Engineer: The target is the SAG0897-family CRISPR-associated protein from Fructobacillus.

Target sequence: MNLGQISLETVGTIQIEEGLNLITMADPNLYGRTVYAIQNGINDKVVYSENNRPETLSKRGLFIGDPVSGTDVRTHYSKFIDGILTKNISEEGLDKLFHINMQVQSILAEEIIDSNLPLKIEGEWQLEKLLKSQNISVERANTQSIFGKIEDVVHVMGMLDESRYLLVTNLTLYCDMSELNQLHQCLLAEGINLISLNLSQENPIFGETFKTSYIDHDFVLF

Starting minibinder: GLTEEEEDNQLFLALYAAIKRANEAFFKANPHYTEKQQRKIQRKENRALLPSFREYVRAKRAAKQ

In silico complex, binder last:
Amino acid sequence: MNLGQISLETVGTIQIEEGLNLITMADPNLYGRTVYAIQNGINDKVVYSENNRPETLSKRGLFIGDPVSGTDVRTHYSKFIDGILTKNISEEGLDKLFHINMQVQSILAEEIIDSNLPLKIEGEWQLEKLLKSQNISVERANTQSIFGKIEDVVHVMGMLDESRYLLVTNLTLYCDMSELNQLHQCLLAEGINLISLNLSQENPIFGETFKTSYIDHDFVLF
Amino acid sequence: GLTEEEEDNQLFLALYAAIKRANEAFFKANPHYTEKQQRKIQRKENRALLPSFREYVRAKRAAKQ
């Protein structure tokens, strides 16, 4: 099912489909510019559109980058946990948290009085700040493979009803064909869509299970 | 042609498509479900498919060992 399209200057238009999408580029300069543009929301040479409307991929997707570079992939995801929880918190849960915040403010007001300092509580209720103070993180997956770590992120995104793309780089360096097929199954089951930007001199054949696109050294799209 | 793994993946995709078609027919017949309710039901059924399918594949391959 077509979800949208990415238009690359000098190359053409790549259709984005449900589940796993692999976009592989032979030219390192095209790859680098494309990744940079997507990560930073630059829309002059890389344009994403959905329903004939342009959208910025850095906002329409959750950009994780290369899953092996730096720290745990779940660390990148945790930066957005507060936003997702705010979206999914129940009215009952919100009311309970508001009541608890009132109790916290009451205790602090008593301490301020006892301090004899000219302090006051500004009093504005902010759920997002409360959630940040709790340092909520993704529970660590019981796996050491890159495939397993990505599958765990996909599961959490699905549980939280995430609507953004999962945007990664170089997935094909870490996952074999069997793992990519299993990841596609997981993506479909969780209702999550993934786009991986890959640098490779070869266009490996993955069959017709998931969407693949290859851009050769002459910027020809296959 | 296809390898055993490719055949198993094709089976998963066929089951996913069948569930999707059944859900579309069900929601057409039951228009009181909102889009959000429909997504929640579809996601729940799709999630149930994956572990059942993977257990089937594991059992099938273990029987060949």

Analyst: All structures and outcomes here are computed predictions rather than measurements.

Engineer: The first trial swaps binder Gln42 to Leu and Asn46 to Gly. Stronger or weaker binding?

Analyst: Stronger, as predicted, so this becomes the parent. Both sit in helix 2. Position 42 has no steady target contact either way, while Gly46 only grazes target Ala189, where Asn46 packed. In helix 1, Leu13 now meets target Thr209, and Tyr16's hydrogen bond moves from target Glu18 to the backbone of target Leu188. Glycine may let the helices settle differently, but neither swap is isolated.

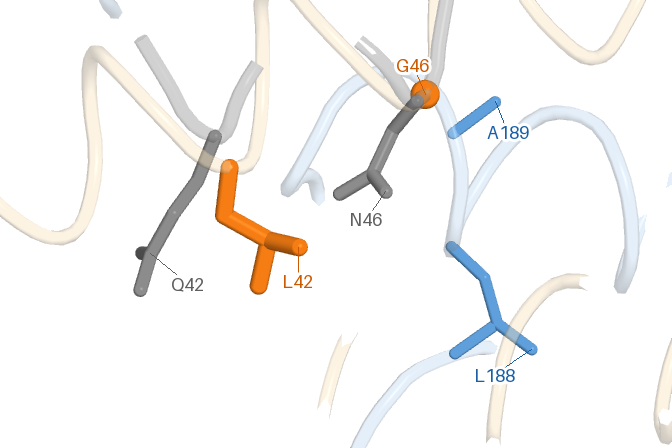
Asn46 to Gly and Gln42 to Leu, with old side chains gray, new ones orange, and target Leu188 and Ala189 blue. The close-ups each come from a single predicted structure, whose polar contacts are dashed; a bond that most other predictions lack is treated as absent in the text.

Engineer: Is binding diminished by Arg43 to Glu with Leu50 to Ile?

Analyst: Yes, predicted binding falls sharply, with no reliable pose. In the parent's helix 2, Arg43 forms a salt bridge with target Asp161 and hydrogen bonds to the target backbone at Glu190 and Gly191. Leu50 rests against target Gln185, Cys186 and Ala189. The acidic patch probably repels glutamate, though isoleucine's branching could also hurt.

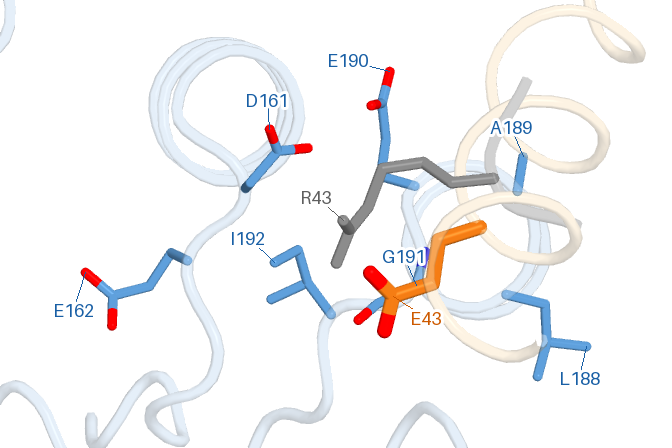
Arg43 to Glu on the parent's pose, with target Asp161, Glu190 and Gly191.

Engineer: Give me a call on Leu13 to Lys with Leu50 to Gln: keep, cut, or indifferent?

Analyst: Cut; modelled binding is far worse, and the binder's placement is uncertain. Both leucines packed against the target, Leu13 at target Thr209 and Leu50 around target Cys186. Polar replacements probably cost more to bury.

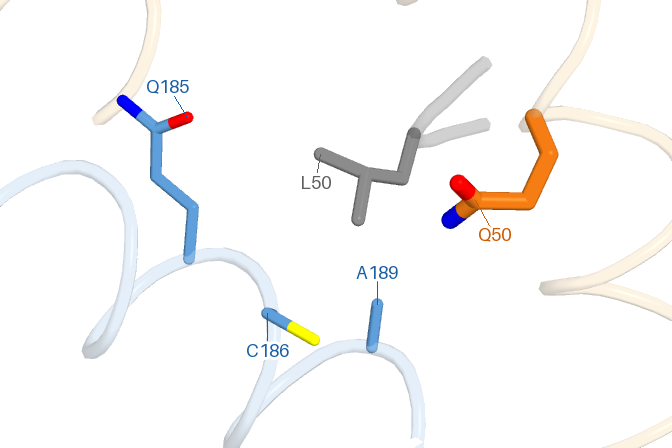
Leu50 to Gln on the parent's pose, with target Gln185, Cys186 and Ala189.

Engineer: Evaluate Phe53 to Leu with Arg54 to Met against the parent.

Analyst: It is expected to underperform badly, with no dependable pose. In helix 2, Phe53 only brushed target Gln185, but Arg54 paired with target Glu151 and hydrogen-bonded to target Gln182's backbone. Methionine can do neither, which may explain part of the loss.

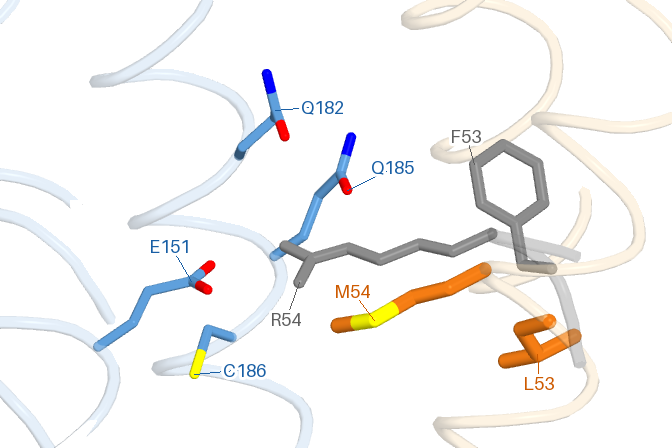
Arg54 to Met and Phe53 to Leu on the parent's pose, with target Glu151, Gln182 and Gln185.

Engineer: Does Arg43 to Met with Gly46 to Leu make a stronger binder?

Analyst: No, much weaker by prediction, with no clear docking. Methionine lacks the charge that paired Arg43 with target Asp161, and leucine may crowd target Ala189. Either could be responsible.

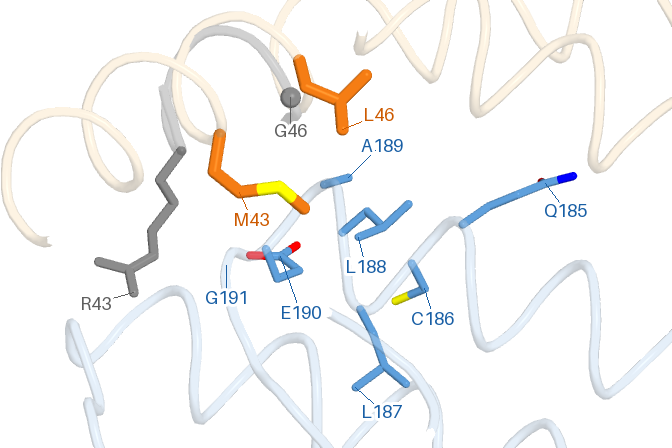
Arg43 to Met and Gly46 to Leu on the parent's pose, with target Ala189 and Glu190.

Engineer: Pick the word for Tyr16 to Ser with Phe53 to Tyr: stronger or weaker?

Analyst: Far weaker in the model, which cannot place it confidently. Tyr16 lay against target Leu188 and bonded to its backbone, a reach probably beyond serine. The added hydroxyl at binder position 53 may also matter.

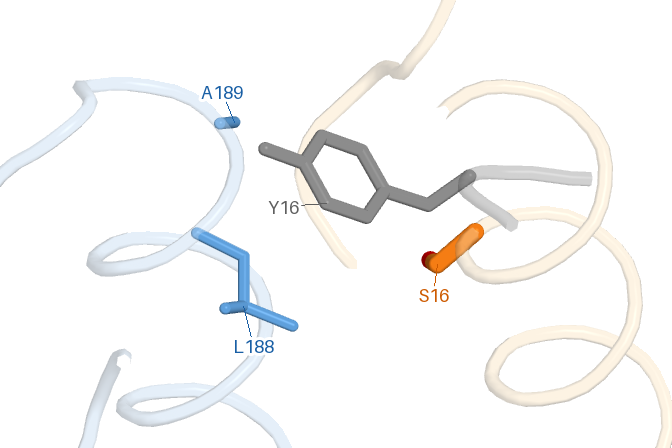
Tyr16 to Ser on the parent's pose, with target Leu188 and Ala189.

Engineer: Do Asn9 to Tyr and Phe12 to Met diminish binding?

Analyst: Yes, greatly in the prediction, leaving no trustworthy pose. In helix 1, Asn9 sat against target Asn181 and hydrogen-bonded to target Gln185, which Phe12 also touched. Tyrosine may be too bulky there, and methionine lacks the ring's flat face.

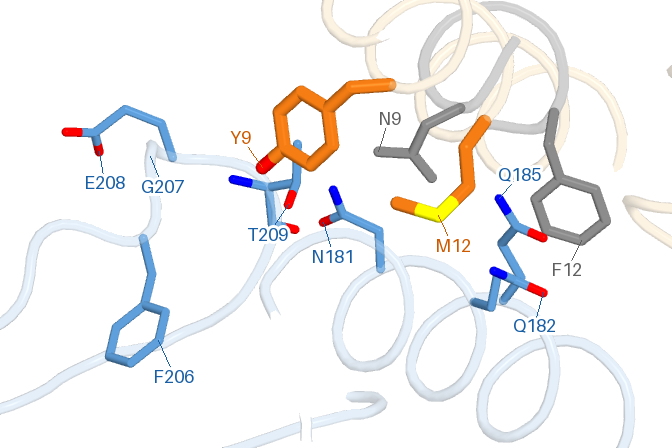
Asn9 to Tyr and Phe12 to Met on the parent's pose, with target Asn181, Gln185 and Thr209.

Engineer: Phe53 to His alone: keep, cut, or indifferent?

Analyst: Cut; computed binding worsens steeply and the pose becomes uncertain. Phe53's glancing contact with target Gln185 doesn't explain that. Perhaps the ring supports the binder's own fold in this parent.

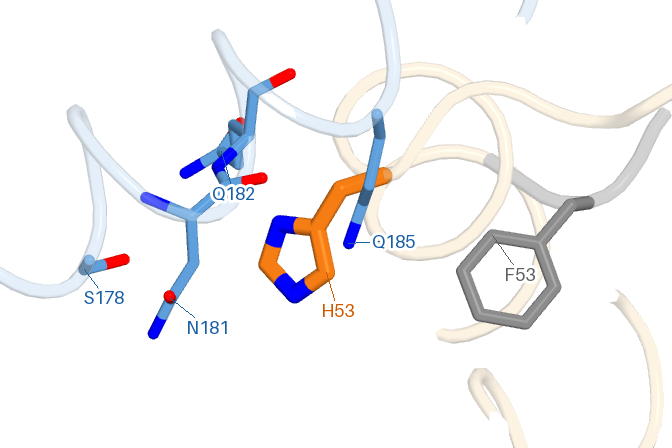
Phe53 to His on the parent's pose, with target Gln182 and Gln185.

Engineer: How does Phe12 to Asp with Phe53 to Tyr compare with the parent?

Analyst: It is predicted to fall far short, without a settled pose. Aspartate puts a small charged group where a ring covered target Gln185, which is probably unfavorable. Tyr53 again shares its trial, so its own effect is unknown.

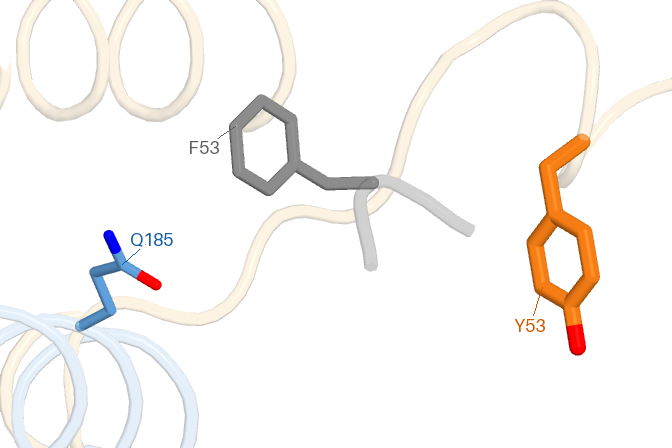
Phe53 to Tyr on the parent's pose, with target Gln185.

Engineer: Is the variant with Phe12 to Val and Lys40 to Arg a stronger binder?

Analyst: No, it models as much weaker and docks unreliably. Lys40, in helix 2, hardly reached target Asp161, and arginine keeps its charge. The likelier cause is losing Phe12's ring against target Gln185, since valine is hydrophobic but short.

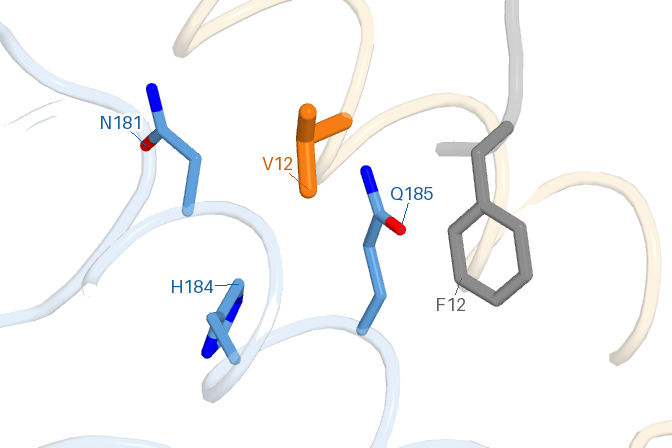
Phe12 to Val on the parent's pose, with target Asn181, His184 and Gln185.

Engineer: Ser52 to Ala with Phe53 to His: stronger or weaker?

Analyst: Stronger by prediction, and both carry forward. Position 52 has no steady target contact before or after, and His53 skims target Gln185 as Phe53 did. Since His53 alone fared badly on the same parent, Ala52 makes the difference. The contacts don't say why; alanine may stabilize helix 2.

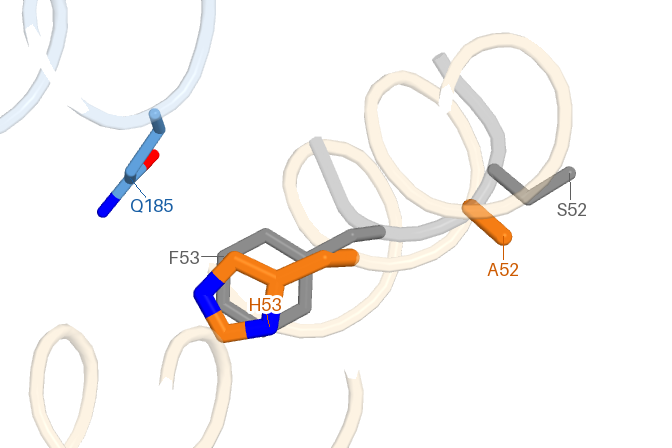
Phe53 to His and Ser52 to Ala, with target Gln185.

Engineer: Is binding diminished by Pro51 to Arg?

Analyst: No; predicted binding is greatly enhanced, making this the parent. Neither residue steadily touches the target, but binder Arg39 gains a salt bridge with target Asp161, and binder Arg43 gains a hydrogen bond to target Gly158's backbone. Proline disrupts helical hydrogen bonding, so replacing it may let helix 2 present those arginines better.

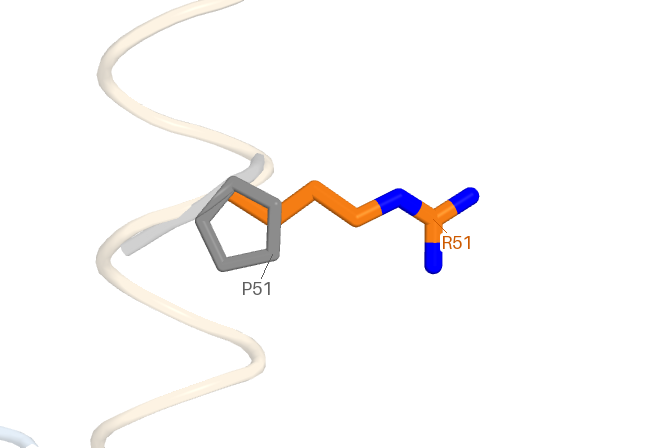
Pro51 to Arg, with no target residue near enough to draw.

Engineer: Your call on Asn9 to Met with Arg47 to Tyr?

Analyst: Cut; expected binding is far worse. Met9 lies against target Asn181, Gln185 and Thr209 but loses Asn9's hydrogen bond. In helix 2, Arg47's salt bridge with target Glu190 gives way to a tyrosine that scarcely meets target Ala189. Extra packing apparently cannot repay those polar losses.

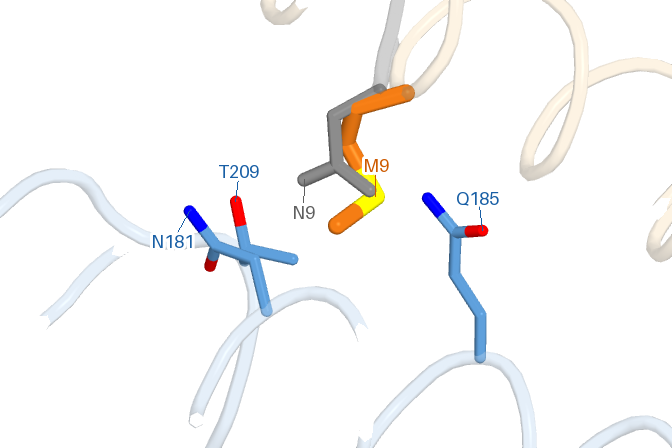
Asn9 to Met, with target Asn181, Gln185 and Thr209.

Engineer: Evaluate Leu13 to Phe with Arg39 to Glu.

Analyst: It underperforms the parent by a wide predicted margin. Phe13 keeps target Thr209 and adds target His184, Gln185 and Leu188, while Glu39 loses the bridge to target Asp161. The bond to target Gly158's backbone passes from binder Arg43 to Arg47. Charge repulsion is a plausible cause, though the larger ring may also shift the fit.

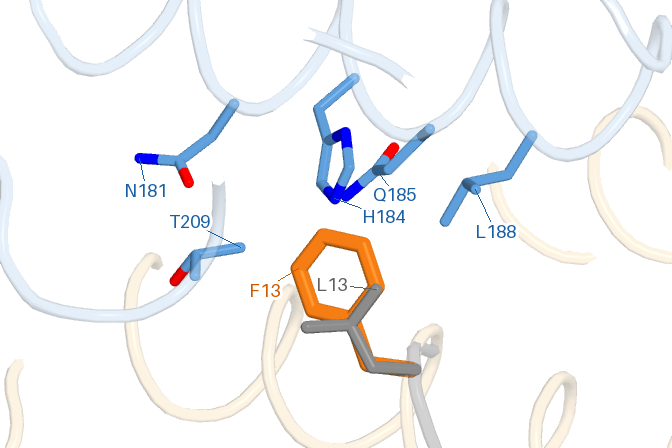
Leu13 to Phe, with target His184, Gln185, Leu188 and Thr209.

Engineer: Does Arg43 to Leu with Gly46 to Ser bind more strongly than the parent?

Analyst: No, far more weakly in the model, with no convincing placement. Leucine cannot reproduce Arg43's bonds to target Asp161 and the target backbone at Gly158 and Glu190. That fits the other Arg43 swaps, although serine near target Ala189 may contribute.

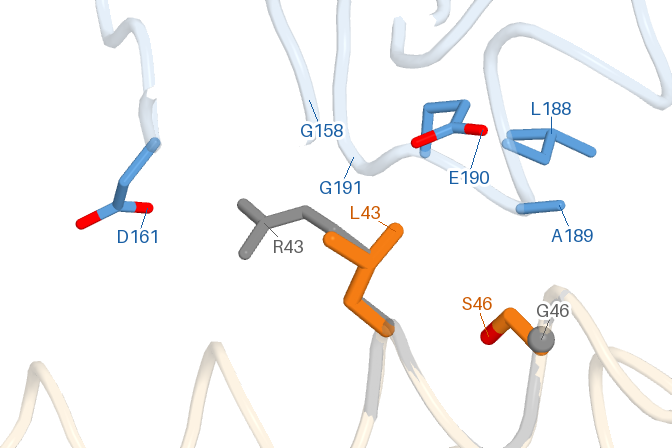
Arg43 to Leu and Gly46 to Ser on the parent's pose, with target Gly158, Asp161, Ala189 and Glu190.

Engineer: Asn9 to Gln with Arg47 to Pro: stronger or weaker?

Analyst: Much weaker as computed, and the pose is unresolved. Proline removes the charge facing target Glu190 and probably distorts helix 2. Glutamine keeps Asn9's amide, but its extra length may misalign the bond to target Gln185.

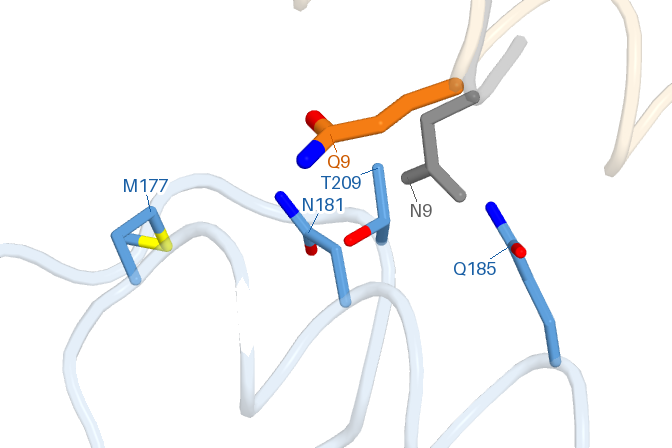
Asn9 to Gln on the parent's pose, with target Asn181 and Gln185.

Engineer: Which design is best overall?

Analyst: The one combining Gln42 to Leu, Asn46 to Gly, Pro51 to Arg, Ser52 to Ala and Phe53 to His. It is predicted to bind far better than the start.

Final sequence: GLTEEEEDNQLFLALYAAIKRANEAFFKANPHYTEKQQRKILRKEGRALLRAHREYVRAKRAAKQ

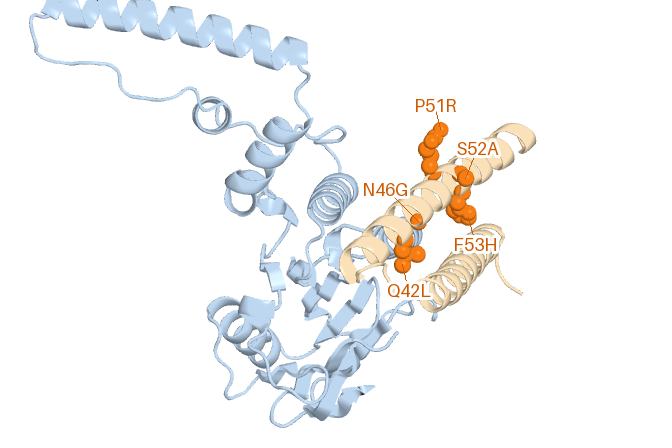
The final complex, with the target pale blue, the binder pale orange, and side chains changed from the start as orange spheres.

Engineer: What does this target want from a binder?

Analyst: The predictions favor arginines along helix 2 facing acidic residues: Arg39 and Arg43 at target Asp161, Arg47 at target Glu190, and Arg54 at target Glu151. Among them, binder Leu50 supplies hydrophobic packing.

On helix 1, they favor the short amide of Asn9 and the ring of Phe12 at target Gln185, Leu13 at target Thr209, and Tyr16 reaching target Leu188's backbone. Binder Glu5 and Lys20 bond to target Ser178 and Glu18 respectively, but no trial varies them.

The predicted gains come from positions that end up with little or no target contact, suggesting a small residue at binder position 46 and helix-friendly ones at 51 and 52. The predictions disfavor neutralizing or reversing the contacting arginines, shrinking the contacting rings, making the packing leucines polar, and putting proline in helix 2. Most swaps come in pairs, so these preferences for individual positions remain inferences.